Reading an Acidic Helical Surface: an Antibody Fv against Acyl Carrier Protein

How does a binder hold a surface that is strongly acidic in places and greasy in others? That is the problem posed by bacterial acyl carrier protein, the small helical protein that carries growing fatty acid chains. Positive side chains can answer its glutamates, but its hydrophobic patches need close, nonpolar packing. The binder here is an antibody Fv. Its structures and all verdicts on its binding are computed, inferred from modelled interfaces; nothing has been measured.

Target sequence: MENRIKEIIVAILKESGNYKEDIKFEPSSHLRDDLGMDSFNLAELTVYVEEEFDIDIFEDGIVNTVSEIYAKLSK
Starting design, heavy then light chain: VH: QVQLVQSGAEVKKPGSSVKVSCKASGGSFRRSLFSWVRQAPGQGLEWMGRIFPKFGLANYAQKFQGRVTITADKSTSTAYMELSSLRSEDTAVYYCARRYRRFSSGGEIEEYVVWGQGTAVTVSS VL: DIQMTQSPSSLSASVGDRVTITCRASQSISDYLSWYQQKPGKAPKLLIYAASRLQSGVPSRFSGSGSGTDFTLTITSLQPEDFATYYCQQNFGFPTTFGQGTKVEIK

Computed backbone of the complex, before any changes:
């Protein structure tokens, strides 16, 4: 699950030209501030996660960090 | 099975506005990206802007910034493009396109695109 | 904006011919390039995405290659239904942009 979320985020960032080779992908990483995701990247992330895991990670509020994604998916 | 049906052709005077609709059926409207692309007679394709209906998130090519507004109505599964301050060079066929993506098991993005039939807009004095 | 330049602008070919169309980006776009086919009076149809990935339902005679700045669409045995205009589109930078098109005509 965690490796899969990383693969999805990295693919989104690469396609949009926002990927940096030295990004630090950790549970505490902030999606916008640390991973460099913009609003369209976040919209795409939600779609891919819902398609694969059948969970809308933004349904119950704002998600800011990688660990918050994991918390949504662990329920 | 996914189908996009656009509103009919329009004839407009310079300085006016046009609003083209794009109704989606047979697929998830809110989880798709909708783009607007135009094509002047005998010319190539020109991307105008996009919207994610789930979030109401839209952005536009710089050339159209300030003149174009792209919106979506989730309750009717309809996207809209409004272009204001029309000029003769805005004469074109306006297409909507639905982009649906999913992340494959192999770590690649799979992409599916469906286009509407196009809406001819003629701007003449 | 990233400019996409296609070559040739038009070509004449016969059924059964191998056809090659090129697309050059003004800067590296990795492999984030799509190819579209458009017939007169019709909307464009996606053929290839991610430079080389064939869209579902597209015949295998179509193939794409390249990365960085130089990309190629190849049709290995041209069929009557392949006479159309072909466009490349980059999906790397904002805004996304199209090449000017390549018209493939009957010889």
């Amino acid at each position: 699950m965690e490796n899969r979320i990383k693969e999805i985020i990295v693919a989104i960032l690469k396609e949009s030209g926002n990927y940096k080779e030295d990004i630090k992908f950790e549970p505490s990483s902030h999606l916008r501030d640390d991973l460099g995701m913009d609003s369209f990247n976040l919209a795409e992330l939600t779609v891919y996660v819902e398609e694969e895991f059948d969970i809308d990670i933004f349904e119950d509020g704002i998600v800011n960090t990688v660990s918050e994604i994991y918390a949504k998916l662990s329920k | 099975q996914v189908q996009l049906v656009q509103s009919g052709a329009e004839v407009k005077k310079p300085g006016s506005s046009v609003k083209v609709s794009c109704k989606a059926s047979g697929g998830s409207f809110r989880r798709s990206l909708f783009s607007w692309v135009r094509q002047a007679p005998g010319q190539g394709l020109e991307w105008m802007g996009r919207i994610f209906p789930k979030f109401g998130l839209a952005n536009y090519a710089q050339k159209f910034q300030g003149r174009v507004t792209i919106t979506a109505d989730k309750s009717t599964s309809t996207a809209y493009m409004e272009l204001s301050s029309l000029r003769s060079e805005d004469t074109a066929v306006y297409y909507c396109a639905r982009r649906y993506r999913r992340f494959s098991s192999g770590g690649e993005i799979e992409e599916y695109v469906v286009w509407g039939q196009g809406t001819a807009v003629t701007v003449s004095s | 904006d990233i400019q996409m330049t296609q070559s040739p602008s038009s070509l004449s070919a016969s059924v059964g011919d191998r056809v090659t169309i090129t697309c050059r980006a003004s800067q590296s776009i990795s492999d984030y390039l799509s190819w579209y086919q458009q017939k007169p009076g019709k909307a464009p149809k996606l053929l290839i995405y991610a430079a080389s990935r064939l869209q579902s339902g597209v015949p295998s005679r179509f193939s794409g290659s390249g990365s960085g700045t130089d990309f190629t669409l190849t049709i290995t045995s041209l069929q009557p239904e392949d006479f159309a205009t072909y466009y490349c589109q980059q999906n790397f930078g904002f805004p996304t942009t199209f090449g000017q098109g390549t018209k493939v005509e009957i010889k």

Binder residues carry the prefix H: or L:, and residues without a prefix belong to the target. Each chain is numbered sequentially. In the starting model, H:F52 and H:L57 cover F40, H:R101 pairs with E15 and E44, and H:F103 sits among R4, E7, I8 and A11. On the light chain, L:Y32 meets K14 and E15, while L:F92 rests on G17.

1. What happens when H:F52H/L57F/F103Y changes two CDR-H2 residues and one in CDR-H3? The trio is predicted to be strongly deleterious, so the starting design remains the best design so far. H:F52 had packed on F40, A43 and E44, H:L57 on S39 and F40, and H:F103 on R4, E7, I8 and A11. The model places none of the replacements reliably. Histidine and tyrosine both bring polarity to greasy contacts, which may contribute, but the three effects cannot be separated.

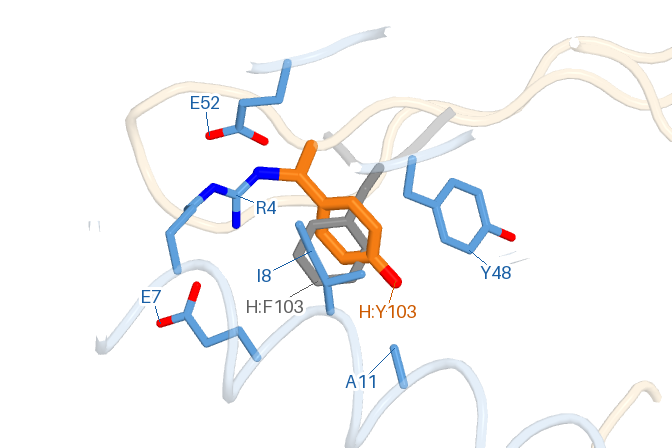
H:F103Y near R4, E7, I8, A11, Y48 and E52, with the old side chain gray, the new one orange and the target residues blue. Each close-up shows one of several predicted models, with close polar atoms joined by dashes; only those that persist from model to model count as bonds in the text.

2. Can CDR-H3 take H:R101S/F103L/G107P, which swaps a charge, an aromatic ring and a flexible glycine? This trial ranks worse, and the mutations are dropped. H:R101 had formed salt bridges with E15 and E44 and packed on Y48; H:F103 had filled its pocket of helix residues; H:G107 had made only marginal contact with R4. The new positions are uncertain. Serine cannot replace arginine's charge, a likely part of the loss, though the other two mutations may share in it.

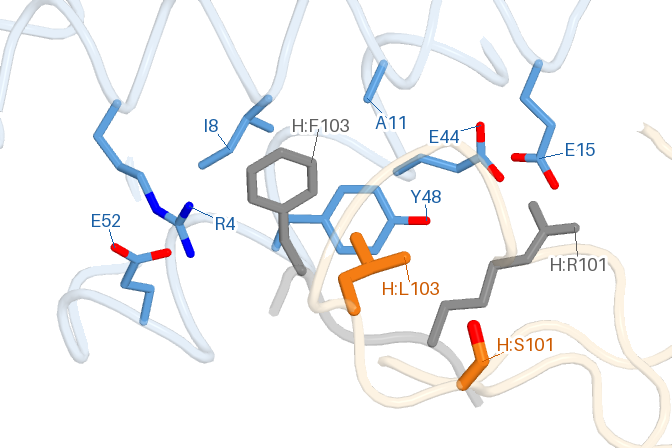
H:F103L and H:R101S laid onto the earlier design's pose, with R4, I8, A11, E15, E44, Y48 and E52.

3. Would more aromatic bulk in the same loop help, as in H:R101Y/F103W/I109F? It is predicted to weaken binding greatly, and the best design so far stands. Before the change, H:R101 supplied its two salt bridges, H:F103 packed against the first helix, and H:I109 touched A11 and Y48. No dependable arrangement emerges for the larger side chains. Tyrosine, like serine before it, lacks the positive charge that faced E15 and E44, which is one plausible reason.

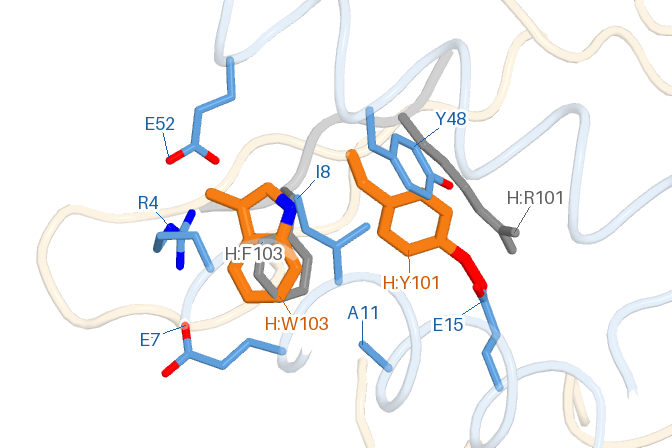
H:F103W and H:R101Y with target residues R4, E7, I8, A11, E15, Y48 and E52.

4. What if H:R31L/L33I in CDR-H1 is joined by H:R99D in CDR-H3, removing two positive charges and adding a negative one? Together these are predicted to be neutral, and they are not carried forward. H:R31 had packed on E50, whereas H:L31 now packs on V47. H:L33 had only grazed F40, and H:I33 settles on nothing. H:D99 loses the salt bridge to E44 that arginine had made. The new greasy contact may offset that loss, while H:R101 can still answer E44.

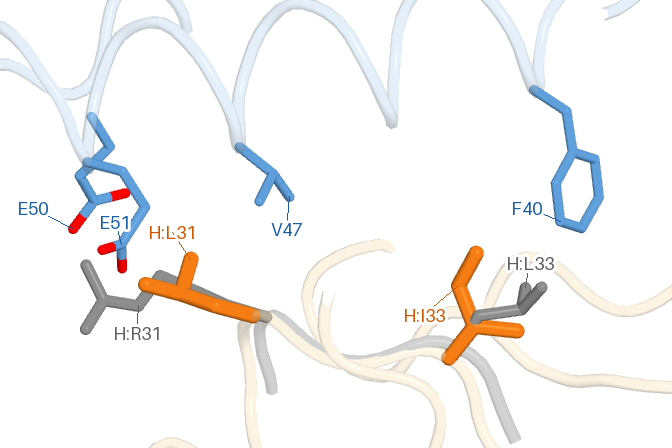
H:R31L and H:L33I beside F40, V47, E50 and E51.

5. How does the interface respond to H:N59Y in CDR-H2 paired with L:Y32K in CDR-L1? The pair is predicted to impair binding, so neither mutation is kept. H:N59 had packed on F40. L:Y32 had packed on K14 and E15, and its side chain had hydrogen-bonded to the backbone of E15. Neither replacement has a trustworthy placement. A lysine so close to K14 risks repulsion between like charges, although H:N59Y could also be responsible.

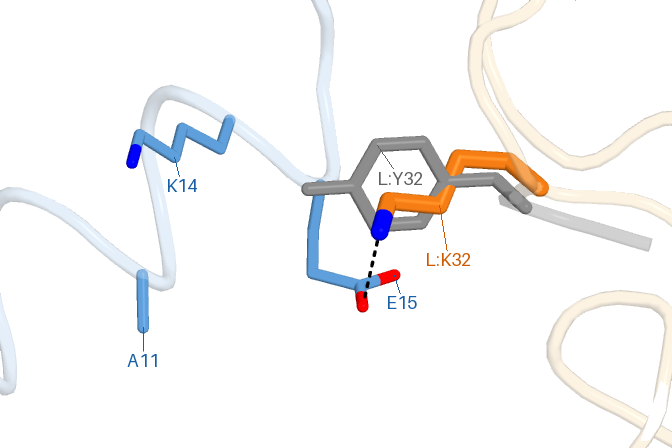
L:Y32K with A11, K14 and E15.

6. What does a single proline do in CDR-H2, through H:L57P? Here it is predicted to be harmful, and H:L57 stays. Leucine had packed on S39 and F40; proline's position is unclear. With only one mutation, the predicted loss belongs to this substitution in this design. Proline's smaller side chain may cover F40 less well, but the uncertain model cannot confirm that.

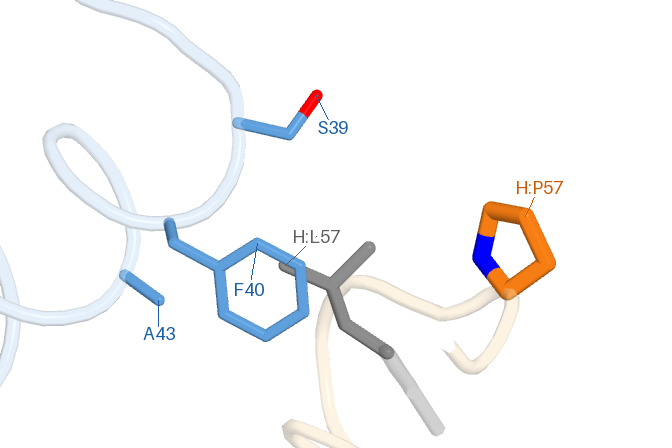
H:L57P beside S39, F40 and A43.

7. And if an acidic residue in CDR-H3 becomes greasy, as in H:E108I? This is predicted to be beneficial, and H:I108 joins the best design so far. The glutamate had no lasting contact, while the isoleucine packs on Y48. Its neighbor H:I109 gives up its own contact with Y48, so the gain is partly an exchange. Removing a negative charge from a loop that faces an acidic surface probably helps as well.

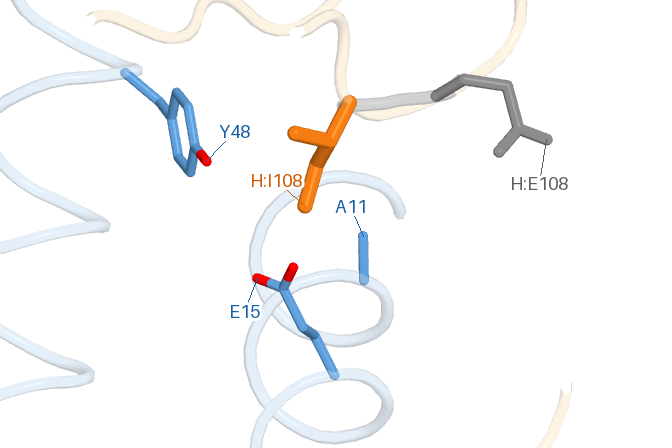
H:E108I with A11, E15 and Y48.

8. With H:I108 in place, can H:R101P be tolerated in CDR-H3? It is predicted to be severely deleterious, and H:R101 is retained. The arginine had made salt bridges with E15 and E44, along with a hydrogen bond and packing to Y48. Proline has no charge with which to replace them, and its modelled position is unreliable. Since this mutation stands alone, it gives the clearest evidence so far that H:R101 matters, most likely through its charge.

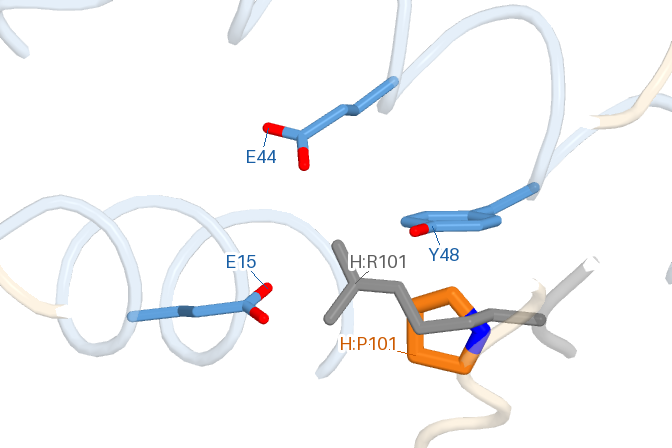
H:R101P with E15, E44 and Y48.

9. Does H:L57P behave the same way now that H:I108 is present? This time it is predicted to be neutral, and the best design so far still keeps leucine. H:L57 loses its packing on S39 and F40, as proline finds no stable partner. H:N59 also leaves F40, and H:R101 drops its salt bridge to E44, but H:L33 moves onto F40. That replacement contact may cushion the losses.

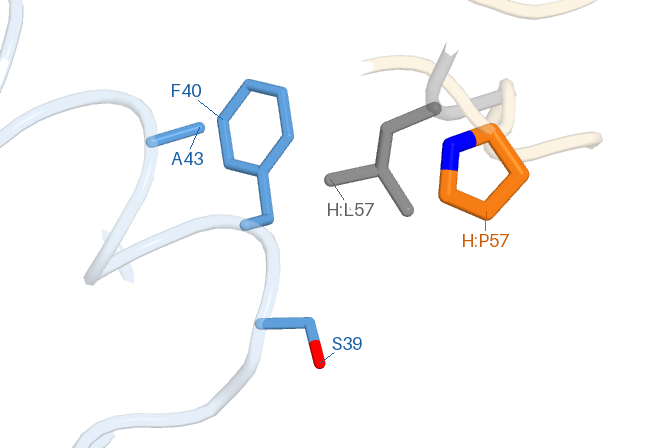
H:L57P in the design carrying H:I108, with S39, F40 and A43.

10. What follows from H:K54I/A58T, which replaces a charge with a greasy side chain in CDR-H2 and makes a small change nearby? The pair is predicted to improve binding by a large margin, and both mutations are carried forward. H:K54 had made a salt bridge with D56; H:I54 packs on A43, T46 and V47 instead. H:A58 had barely met F40, and H:T58 has no settled contact. Meanwhile H:R30 takes over the salt bridge to D56. A likely reason is that isoleucine suits the nonpolar patch, though the pair was not split.

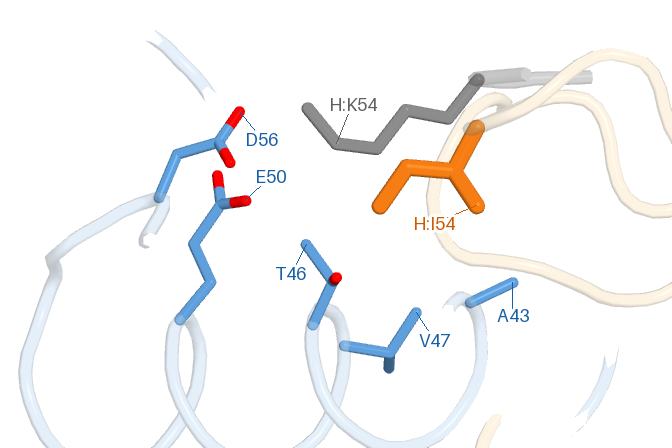
H:K54I with A43, T46, V47, E50 and D56.

11. Can H:F103V in CDR-H3 be combined with L:N91S/F92Y in CDR-L3? The combination ranks far worse, and all three are rejected. H:V103 keeps the backbone hydrogen bond to R4 and most of the packing, losing E7. L:S91 gives up a faint contact with E15, and L:Y92 loses G17. L:G93 also loses its backbone bond to E15, and L:Y32 its packing on K14. The damage thus appears mostly on the light-chain side, but no single mutation can be blamed.

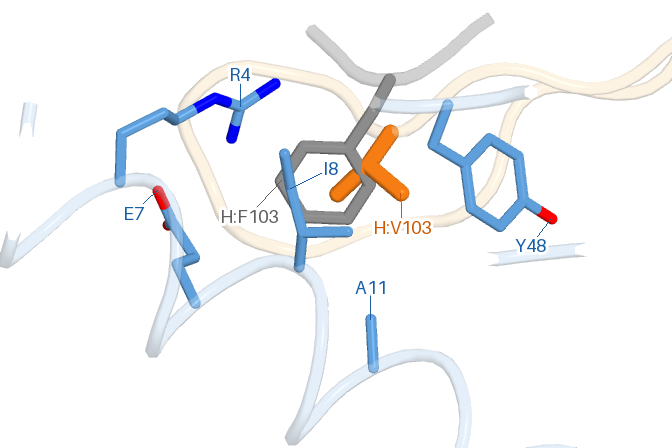
H:F103V with R4, E7, I8, A11 and Y48.

12. Would a greasy residue serve in place of the CDR-H3 arginine, as in H:R101L, here with L:N91Y in CDR-L3? The pair is predicted to be highly deleterious, and neither is kept. H:L101 packs on V47 and Y48 but makes no salt bridge with E15 or E44. H:R99 now pairs with E15, yet H:I54 loses A43, T46 and V47. L:Y91 remains at the fringe of E15, as asparagine was. Packing apparently does not make up for the missing charge, though L:N91Y may also contribute.

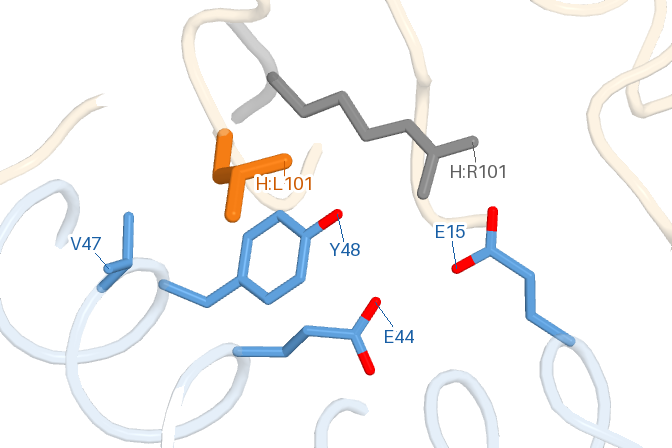
H:R101L with E15, E44, V47 and Y48.

13. How does H:R50E in CDR-H2 fare alongside L:Y32V/F92W in CDR-L1 and CDR-L3? The trio is predicted to weaken binding greatly, and the best design so far is unchanged. H:E50 still packs on F40, as arginine did. L:V32 keeps E15 but loses K14, while L:W92 gains K14 and a backbone bond to G17. H:I108 gains contacts too, and L:G93 loses its bond to E15. Contacts alone do not account for so large a drop; a new negative charge facing an acidic target may.

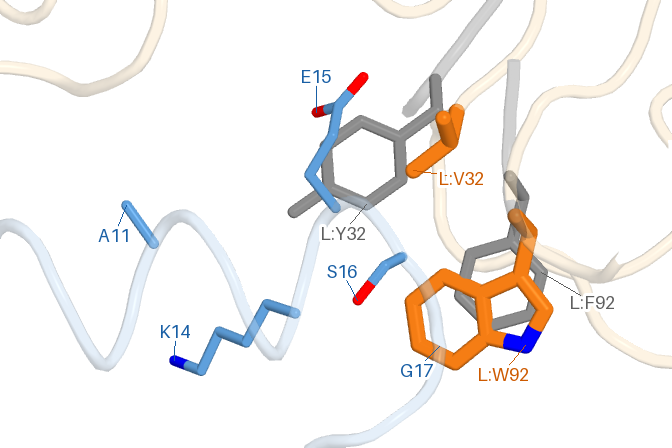
L:F92W and L:Y32V with A11, K14, E15, S16 and G17.

14. What does L:N91S do in CDR-L3 by itself? It is predicted to be strongly harmful, and asparagine stays. That is surprising, because L:N91 had only a marginal contact with E15, and the serine has no clear placement. The contacts do not explain the result.

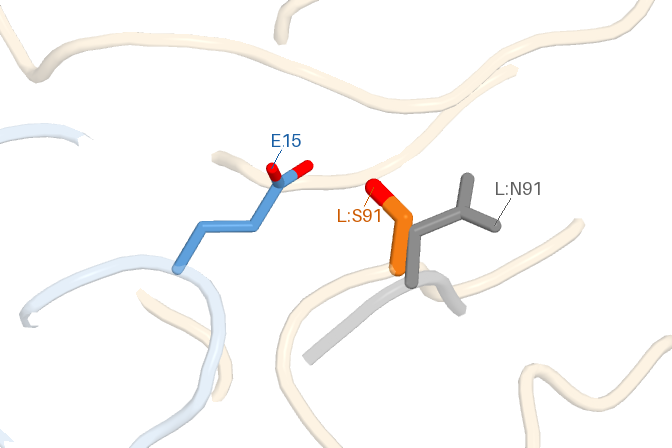
L:N91S laid onto the earlier design's pose, with E15.

15. What of H:F52L/L57P in CDR-H2 together with H:R102K in CDR-H3? The trio is predicted to be helpful, and all three enter the best design so far. H:L52 keeps every contact phenylalanine had, with F40, A43, E44 and V47. H:P57 now packs on S39, F40 and A43, one more residue than leucine reached. H:K102 still packs on E51. H:I108 gains A11, while H:F55 loses L42 and H:R99 its salt bridge to E44. The better-placed proline may help, but the credit is shared.

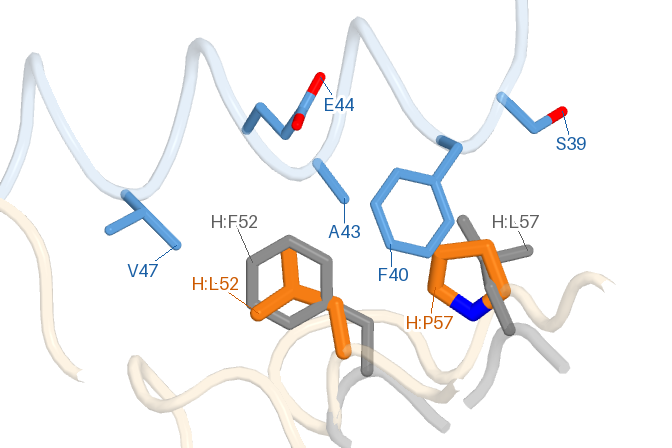
H:F52L and H:L57P with S39, F40, A43, E44 and V47.

16. In this new setting, what do H:F103V/L:N91S do together? The pair is predicted to be neutral, and neither is adopted. H:V103 keeps the backbone bond to R4 and packing on I8, A11 and Y48, but no longer packs on R4 or E7. L:S91 stays at the edge of E15. H:Y100 and H:R101 gain contacts with E51 and Y48, which may balance the smaller side chain. Why L:N91S looks harmless here after seeming so harmful alone remains unclear.

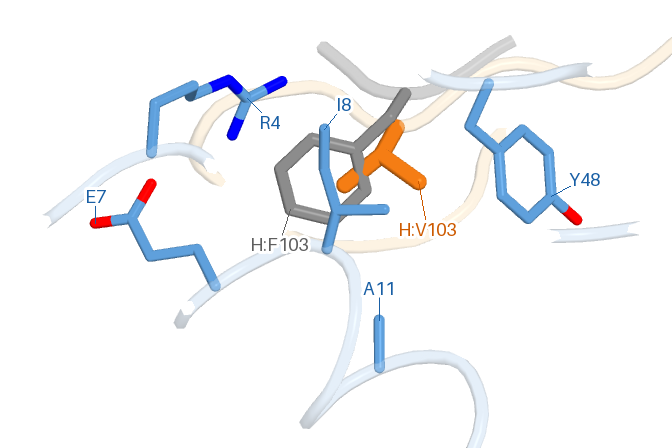
H:F103V in the later design, with R4, E7, I8, A11 and Y48.

The overall best is therefore the design from trial 15, carrying H:F52L/K54I/L57P/A58T/R102K/E108I. It is predicted to bind far more strongly than the starting design.

Overall best design, heavy then light chain: VH: QVQLVQSGAEVKKPGSSVKVSCKASGGSFRRSLFSWVRQAPGQGLEWMGRILPIFGPTNYAQKFQGRVTITADKSTSTAYMELSSLRSEDTAVYYCARRYRKFSSGGIIEEYVVWGQGTAVTVSS VL: DIQMTQSPSSLSASVGDRVTITCRASQSISDYLSWYQQKPGKAPKLLIYAASRLQSGVPSRFSGSGSGTDFTLTITSLQPEDFATYYCQQNFGFPTTFGQGTKVEIK

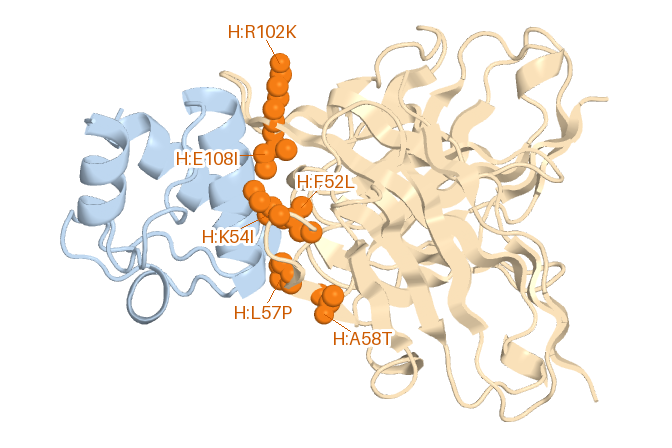
The whole final complex, with the target pale blue, the binder pale orange and the side chains that differ from the start as orange spheres.

What, then, does this target want from a binder? The predictions favor a greasy CDR-H2 over F40, A43, T46 and V47: isoleucine at H:54, and leucine at H:52, where histidine appeared only in a losing combination. Proline at H:57 depends on its surroundings, going from harmful to neutral to part of a helpful set. In CDR-H3, they favor keeping arginine at H:101 to face E15 and E44. Every replacement there came with a loss, and proline did so alone. H:99 seems more forgiving. A nonpolar residue at H:103 suits the groove by I8 and A11, where valine can be tolerated, and isoleucine at H:108 is preferred to glutamate. On the light chain, tyrosine at L:32 and phenylalanine at L:92 look worth keeping, though their replacements were never tested alone; L:N91 is best left alone until its conflicting results are understood. Above all, the predictions advise against giving up the charge at H:101 and, more tentatively, against adding negative charge at H:50.